Designing a minibinder against a Bacillus cereus group protein

The target is the group-specific protein of the Bacillus cereus group, or possibly one domain of it: MAIIVFDPKEIETASNFTLVFTADGNSTKFSINKSFKELMEKEHLYHILPKYDDEAEILTLTLNKDKGIEFRNKAGEPKHQINATEVFNAMCSIMHIEHGNKLTFQRNENEFSCYVQKRVKK

The starting binder has 89 residues: GREARLEAVDADPERGLLTITHRFSENIRFSIEFDARTSRPRVEVEFEREEDEELAREIGEAALEFALRNRPRFLQLAGEEFRAARAAQ

Co-folded model of the target and the binder:
């Protein structure tokens, strides 16, 4: 009996979809990367709605037209950083996210998911 | 083509691992271990006979390619299985 193991040699480039939780002075910001911003502009969808499944520990962001965090200013200009203090604090509390954390998502159409383990492993 | 038979689904939410094991034939078994934290798959192919080595390599390469193409679905499945595993505790 023999075993062969297959690991990916290289599977990713820099074009992942990311969300960063940034505290900057006295403001709390969500930052998206270039890939995310370009997709928002292409699809004309500038909102992401976060939902966290506490049992699965999966965060899902839904790209949509009118719910959640809007990545535009009042003038309608796309922005890669947005203040949203109430949502920011809630997500950090629920998911145990610290300042500077970067989350990288797997895209399925307009849904973006990642595993955010909040329970202490042992 | 040939259809492998599902043998096992093993969820370990504390390590963030989902392992799915398939039986290809009496002599060849393979597993896909999906790491939900990184969305990286790992495939192992276990075979009994030396003459099956070339086929085992073909199966392993195909399974890895499939898992890489379907990482979002594997992540979704991992979430479902982690939820189920926690509910059983």
């Amino acid at each position: 009996m023999a075993i062969i193991v297959f690991d990916p040699k290289e599977i990713e480039t820099a074009s992942n979809f990311t969300l960063v939780f940034t505290a900057d002075g006295n403001s709390t910001k969500f930052s998206i990367n270039k890939s995310f911003k370009e997709l928002m502009e292409k699809e004309h969808l500038y909102h992401i709605l976060p939902k966290y499944d506490d049992e699965a520990e999966i965060l899902t962001l839904t790209l949509n037209k009118d719910k959640g965090i809007e990545f535009r200013n009042k003038a309608g200009e796309p922005k890669h950083q947005i203040n949203a203090t109430e949502v920011f604090n809630a997500m950090c509390s629920i998911m145990h996210i610290e300042h500077g954390n970067k989350l990288t998502f797997q895209r399925n159409e307009n849904e973006f998911s990642c595993y955010v383990q909040k329970r202490v492993k042992k | 083509g040939r259809e492998a038979r599902l043998e096992a689904v093993d969820a370990d939410p504390e390590r963030g691992l989902l392992t799915i094991t398939h039986r290809f034939s009496e002599n060849i078994r393979f597993s896909i271990e999906f790491d939900a934290r990184t969305s990286r798959p790992r495939v192992e192919v276990e075979f009994e006979r030396e003459e099956d080595e070339e086929l085992a390599r073909e199966i392993g390469e195909a399974a890895l390619e499939f898992a890489l193409r379907n990482r979002p679905r594997f992540l979704q499945l991992a979430g479902e299985e982690f939820r189920a595993a926690r509910a059983a505790q």

The site has two main parts. In one, the binder's fourth strand runs alongside the target's N-terminal strand, with backbone hydrogen bonds joining binder V43, V45 and F47 to target F6, I4 and A2. In the other, the binder's helix crosses target Q106, R107 and I58 and reaches the acidic D53, E55 and E57, while binder loops meet target Y115 and Q117. All structures and outcomes here are computed from models of the interface, and none is measured. Each trial mutates the running best, which at first is the starting binder.

1. Is L to Y at position 68 predicted to leave the binder binding better or worse than the running best? Neither; binding looks about equal. In the binder's helix, L68 rests against target P8. Tyrosine keeps that contact, reaches target I11 and E12, and hydrogen bonds to the backbone of target T13. Meanwhile binder R40 gains a salt bridge to target E12 but loses its hold on target I11 and its hydrogen bond to the P8 backbone. The gains and losses may cancel, and L68 stays.

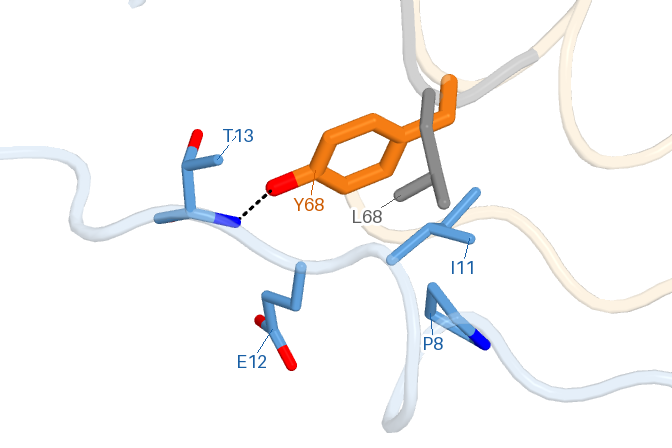
L to Y at binder position 68, with the old side chain in gray, the new one in orange, and target P8, I11, E12 and T13 in blue. Each close-up shows one of several predicted models, with close polar atoms joined by dashes; the description keeps to bonds found in a majority of the models.

2. Does the variant with F to M at position 82 and R to F at position 86 show enhanced affinity over the running best? No, predicted affinity is greatly diminished. Near the end of the binder's helix, F82 lies against target Y115, while R86 forms a salt bridge with target E57 and a hydrogen bond to the backbone of target E55. The variant cannot be placed reliably on the target, so its contacts are unknown. Phenylalanine cannot supply arginine's polar bonds, but either mutation could be responsible, and neither is kept.

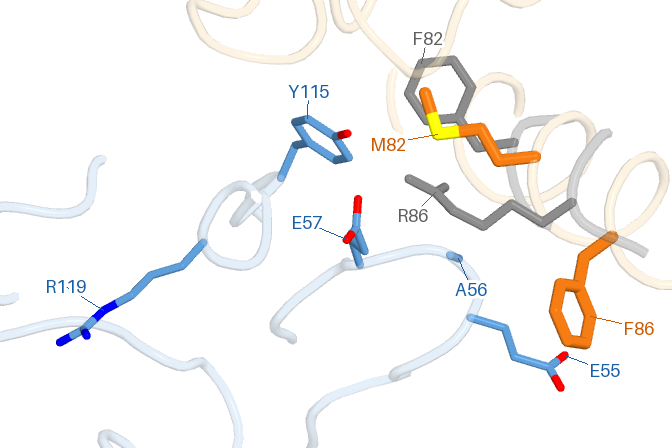
F to M at position 82 and R to F at position 86, with target E55, A56, E57, Y115 and R119.

3. True or false: the variant with E to R at position 53 binds less tightly than the running best. False; modelled binding is roughly equal. This helix position is at the rim of the interface, where glutamate only grazes target I4 and arginine only grazes target A2 and I4. Binder R57 loses contact with target I4, and binder R86 no longer leans on target E55. The charge reversal probably matters little because neither residue has a charged partner on the target. E53 stays.

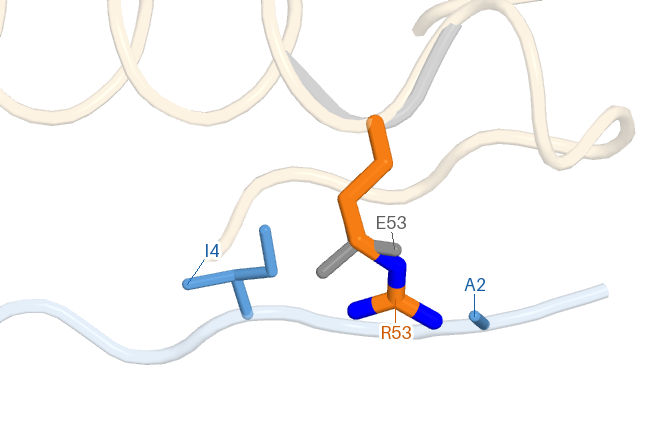
E to R at position 53, with target A2 and I4.

4. Does R to N at position 42 do anything to binding at all? Not really, it is predicted to be neutral. On the binder's fourth strand, R42 lies across target V5 and D7, whereas the shorter asparagine just brushes target V5, F6 and D7. The arginine's contacts therefore seem to add little in this design. The running best is unchanged.

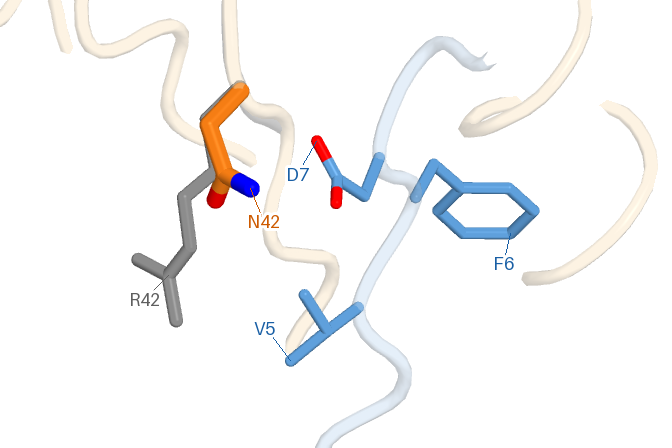
R to N at position 42, with target V5, F6 and D7.

5. Do V to I at position 43 and V to P at position 45 leave the binder with a better or worse hold on the target? Far worse, by prediction. These binder valines pair through their backbones with target F6 and I4, and both touch F6. Neither replacement holds a stable contact, and binder R40, R42 and E44 lose interactions with target P8, V5 and I3. Proline has no backbone NH to donate and fits poorly within a paired strand, so it is the likelier cause, although the trial does not separate the two. Both valines stay.

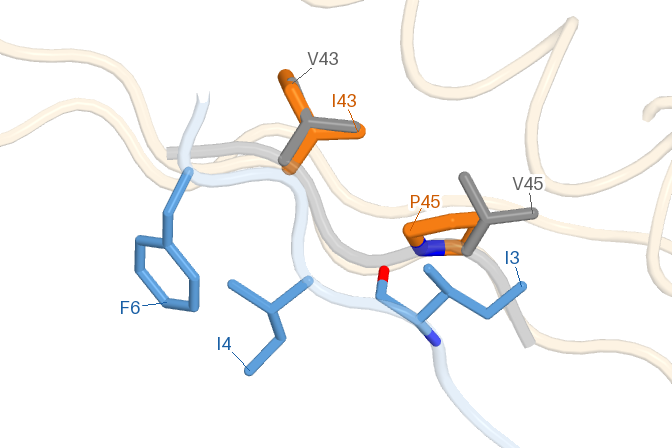
V to I at position 43 and V to P at position 45, with target I3, I4 and F6.

6. Does the variant with P to Y at position 72 show enhanced affinity? Yes, predicted affinity is enhanced. In the binder's helix, P72 touches target Q106 and R107. Tyrosine keeps both, extends to target N108 and S113, and hydrogen bonds to target E111. Binder L75 also gains contact with target Y115, and binder R83 gains a salt bridge to target E55. A broad ring tipped with a hydroxyl plausibly suits this polar surface. Y72 joins the running best.

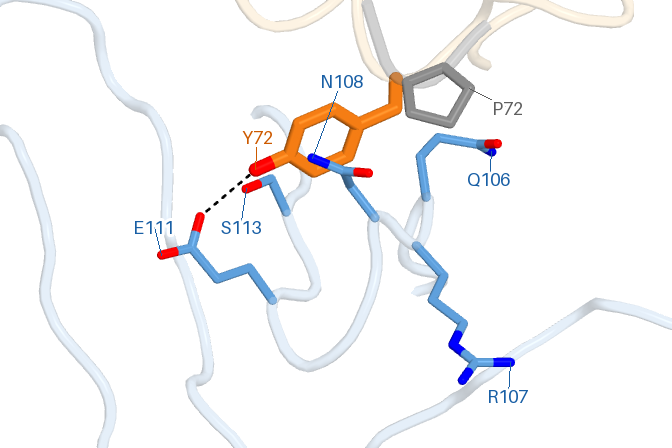
P to Y at position 72, with target Q106, R107, N108, E111 and S113.

7. True or false: with E to L at position 46 and R to Y at position 86, the binder binds less tightly. True, it is predicted to bind less tightly. On the binder's strand, leucine touches target M1 and I3 as glutamate does, though binder E44 loses target I3. At position 86, tyrosine gives up the salt bridge to target E57 and hydrogen bonds to target E55 and Y115, and rests against target R119 instead. That loss is the likelier explanation, but it is not tested alone. Both mutations are dropped.

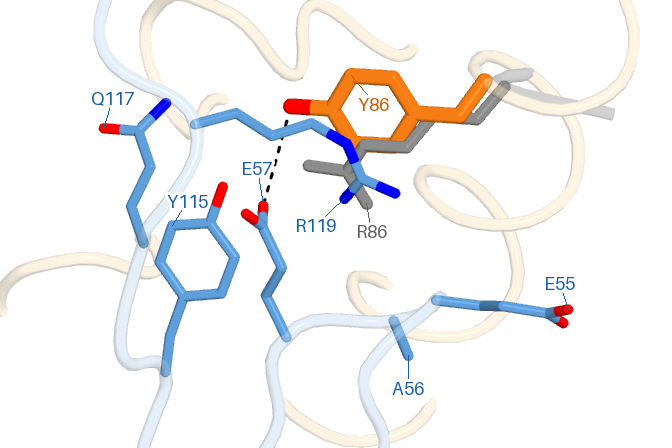
R to Y at position 86, with target E55, A56, E57, Y115, Q117 and R119.

8. Does G to F at position 79 do anything to binding? Yes, it sharply weakens predicted binding. G79 sits in the binder's helix, just within reach of target A56 and I58. With phenylalanine, no trustworthy arrangement of the complex emerges. One reasonable inference is that the helix passes too close to the target here to admit a large ring. G79 stays.

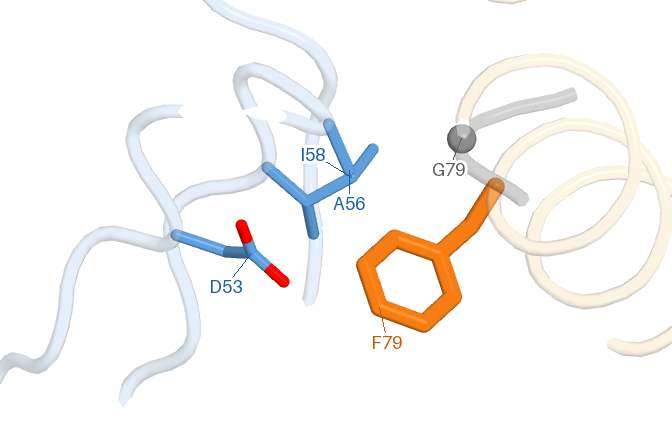
G to F at position 79, with target D53, A56 and I58.

9. Does F to A at position 82 leave the binder binding better or worse than the running best? Worse, according to the prediction. Binder F82 lies against target Y115, while alanine makes no lasting contact. The binder's P13 and E14 loop also loses its backbone hydrogen bonds to target Y115 and Q117. This suggests that the ring both covers Y115 and helps keep the loop seated, and F82 is retained.

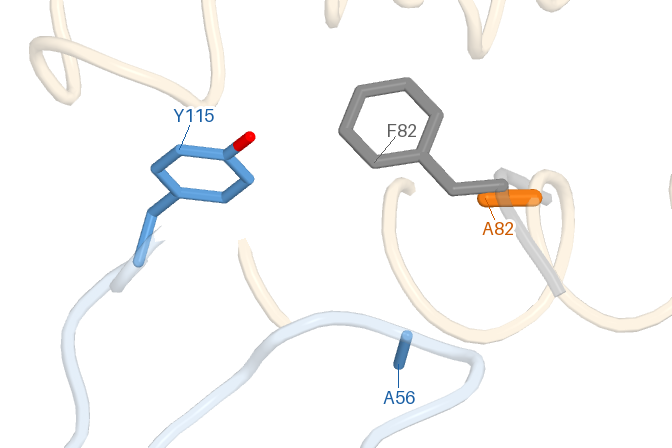
F to A at position 82, with target A56 and Y115.

10. Does the variant with R to K at position 71 show enhanced affinity? No, computed affinity is comparable. From this helix position, both arginine and lysine lie against target Q106. Both are long and positively charged, which probably explains why one can stand in for the other. R71 stays.

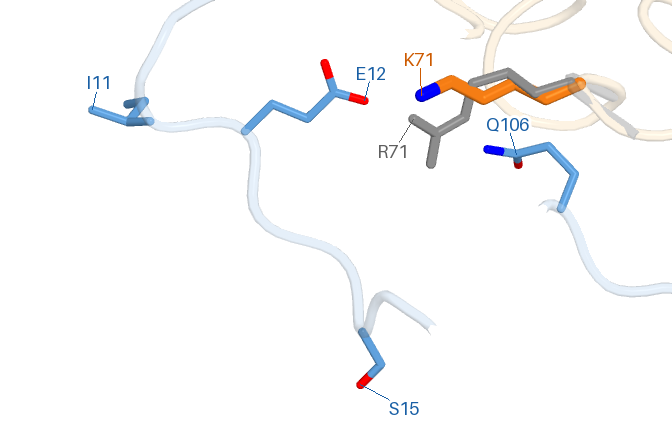
R to K at position 71, with target I11, E12, S15 and Q106.

11. True or false: the variant with R to L at position 37 and E to Q at position 46 binds less tightly. False; it is predicted to bind more tightly. Binder loop position 37 still touches target Y115, and strand position 46 still touches target M1 and I3. Elsewhere, binder R40 trades contact with target I11 for P8 and T13, and binder L68 reaches target E12. Uncharged side chains may suit the largely nonpolar partners of positions 37 and 46, but the contacts do not clearly explain the gain, and neither mutation can take the credit alone. Both join the running best.

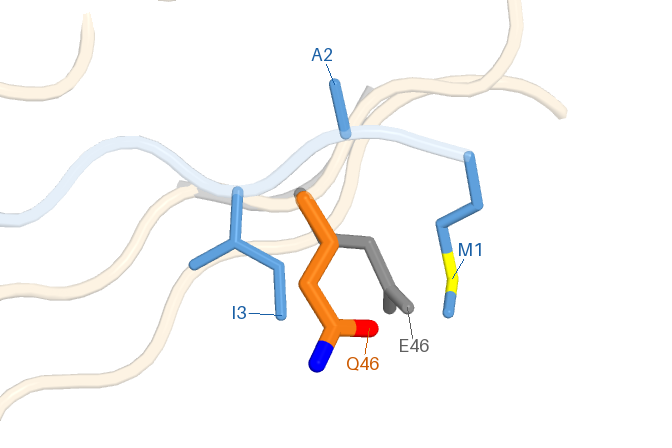
E to Q at position 46, with target M1, A2 and I3.

12. Does E to D at position 48 affect binding at all? Not really, the modelled effect is neutral. In the loop after the binder's fourth strand, E48 rests on target M1, which the shorter aspartate scarcely reaches. This contact at the tip of the target's chain appears to count for little. E48 stays.

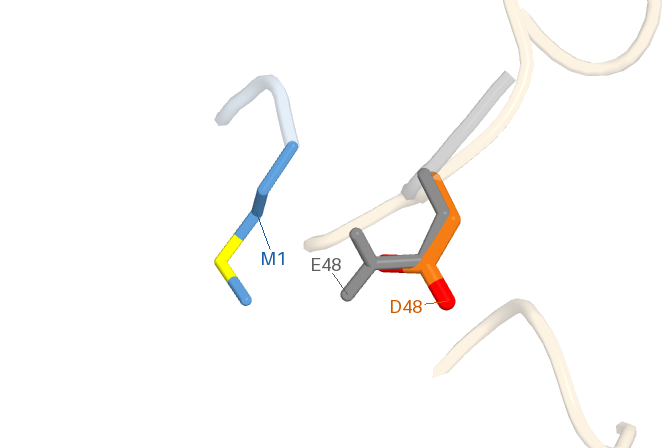
E to D at position 48, with target M1.

13. Does A to G at position 56 leave the binder binding the target better or worse than the running best? Worse, as modelled. Binder A56 only skims target I4 and F6, and glycine skims F6 alone. Farther away, binder R40 and R71 lose contacts with target T13, including a hydrogen bond from R71 to its backbone. The direct contacts explain little; glycine's flexibility may loosen the helix that holds other residues in place. The alanine is retained.

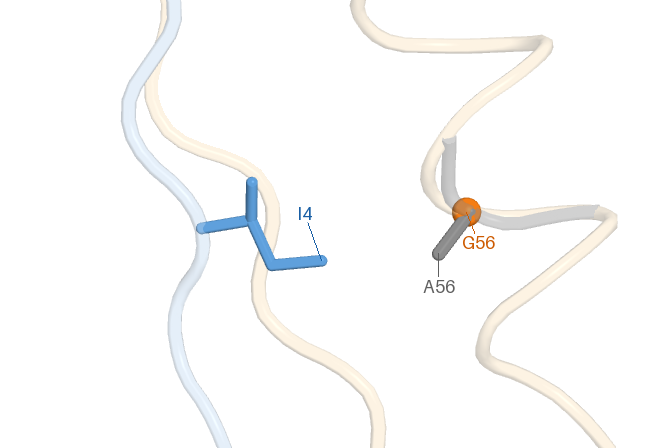
A to G at binder position 56, with target I4.

14. Does the variant with A to V at position 36 show enhanced affinity? No, predicted affinity is diminished. Either residue in this binder loop touches target Y115. With valine, binder S39 gains a hydrogen bond to target Q106, but binder P13 and E14 lose their backbone hydrogen bonds to target Y115 and Q117. The branched side chain may crowd Y115 and displace the neighboring loop. A36 stays.

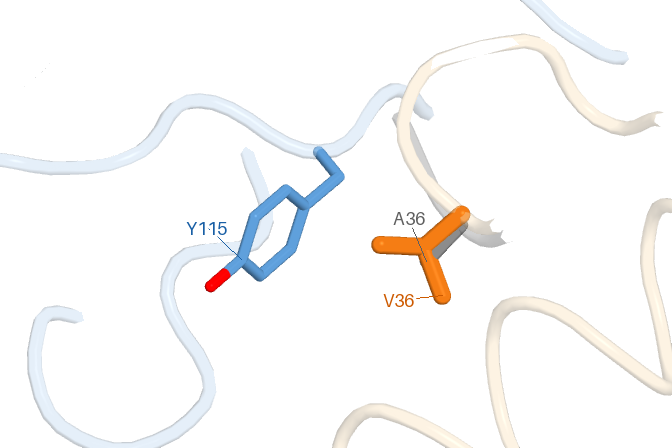
A to V at position 36, with target Y115.

15. True or false: with F to E at position 47 and E to R at position 48, the binder binds less tightly. True, modelled binding is weaker. Binder F47 ends the paired strand and covers target A2 and I4. Glutamate keeps the backbone hydrogen bond and contact with A2 but loses I4, and arginine at position 48 hardly reaches target M1. Among other losses, binder Q46 parts from target I3. Replacing a ring with a charge beside nonpolar residues is a likely cost, though the arginine may contribute. Neither mutation is kept.

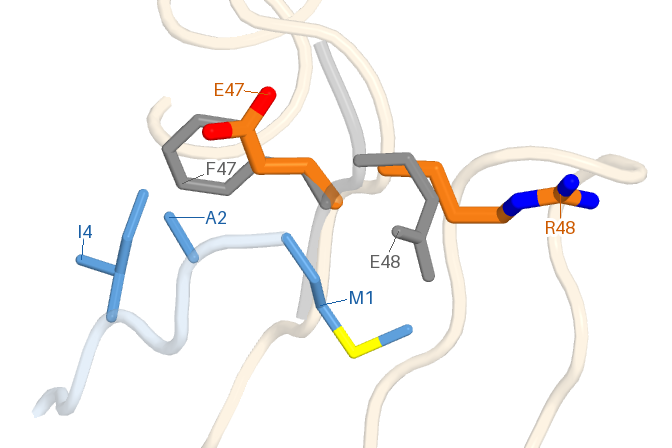
F to E at position 47 and E to R at position 48, with target M1, A2 and I4.

16. Does Y to L at position 72 do anything to binding? Yes, it greatly weakens predicted binding. Binder Y72 spans target Q106, R107 and N108 and hydrogen bonds to target E111. Leucine touches only N108, and binder Q76 loses its hydrogen bond to target S113. Hydrophobic bulk alone apparently cannot replace tyrosine's flat shape and polar tip. Y72 stays.

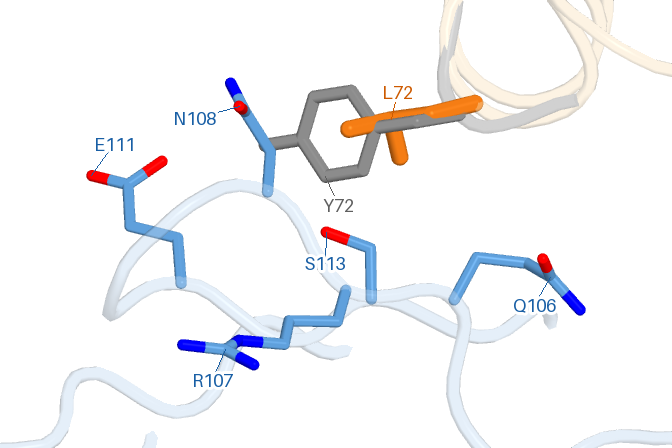
Y to L at position 72, with target Q106, R107, N108, E111 and S113.

17. With E to V at position 61 and R to Y at position 86, does the binder hold the target better or worse? Worse, as computed. In the binder's helix, valine keeps glutamate's contact with target F6. Tyrosine again exchanges arginine's bonds to target E55, E57 and Y115 for contact with target R119, and binder P13, R40 and L68 also lose interactions. The resemblance to trial 7 points toward position 86, though both trials carry a second mutation. The running best is unchanged.

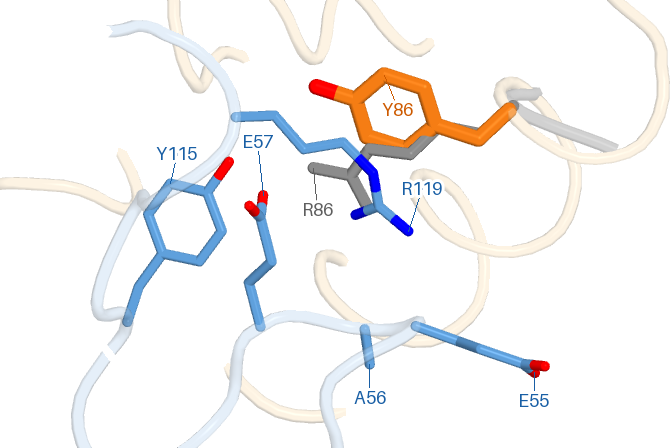
R to Y at position 86, with target E55, A56, E57, Y115 and R119.

18. Does the variant with Y to A at position 72 show enhanced affinity? No, predicted affinity is diminished. Alanine touches only target Q106, giving up R107, N108 and the hydrogen bond to E111, and binder L75 loses target Y115. The penalty is smaller than with leucine, so size alone does not explain this position. Perhaps alanine simply removes interactions, while leucine also fits awkwardly. Y72 is retained.

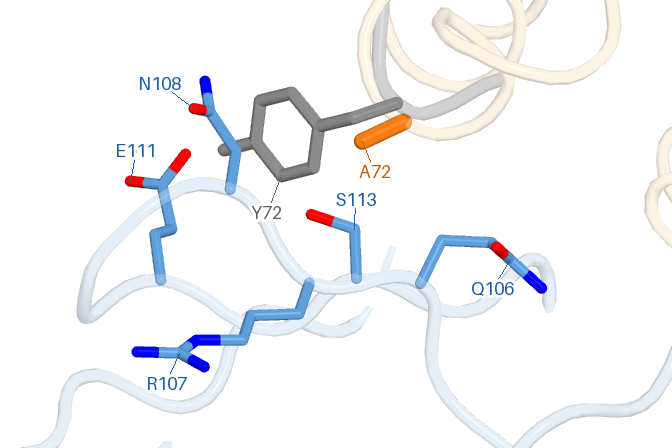
Y to A at position 72, with target Q106, R107, N108, E111 and S113.

The best design overall comes from trial 11 and carries R to L at position 37, E to Q at position 46 and P to Y at position 72. It is predicted to bind far better than the starting binder, and its interface is modelled with confidence.

Its sequence is: GREARLEAVDADPERGLLTITHRFSENIRFSIEFDALTSRPRVEVQFEREEDEELAREIGEAALEFALRNRYRFLQLAGEEFRAARAAQ

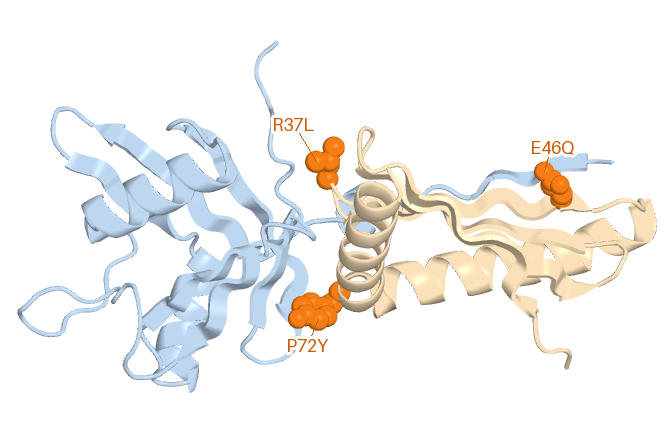
The whole final complex, with the target in pale blue, the binder in pale orange and the side chains that differ from the start as orange spheres.

The predictions favor a binder that pairs a regular strand with target A2, I4 and F6, using nonpolar V43, V45 and F47. On the binder's helix they favor tyrosine at position 72, spanning target Q106 to N108 and bonding to E111, and probably arginine at position 86, facing target E55 and E57. Binder L75 and R83 add nonpolar contacts and salt bridges, respectively, though neither is tested. Around target Y115, the favored binder residues are an aromatic F82 and a small A36, which go with intact backbone hydrogen bonds from the P13 and E14 loop. Uncharged L37 and Q46 are favored as a pair.

In the binder, the predictions disfavor a large ring at position 79, valine at 36, glycine at 56, alanine at 82, and leucine or alanine at 72. Paired mutations also suggest avoiding proline at 45, a charge at 47 and an aromatic residue at 86. The single substitutions tried at binder positions 42, 48, 53, 68 and 71 make little predicted difference.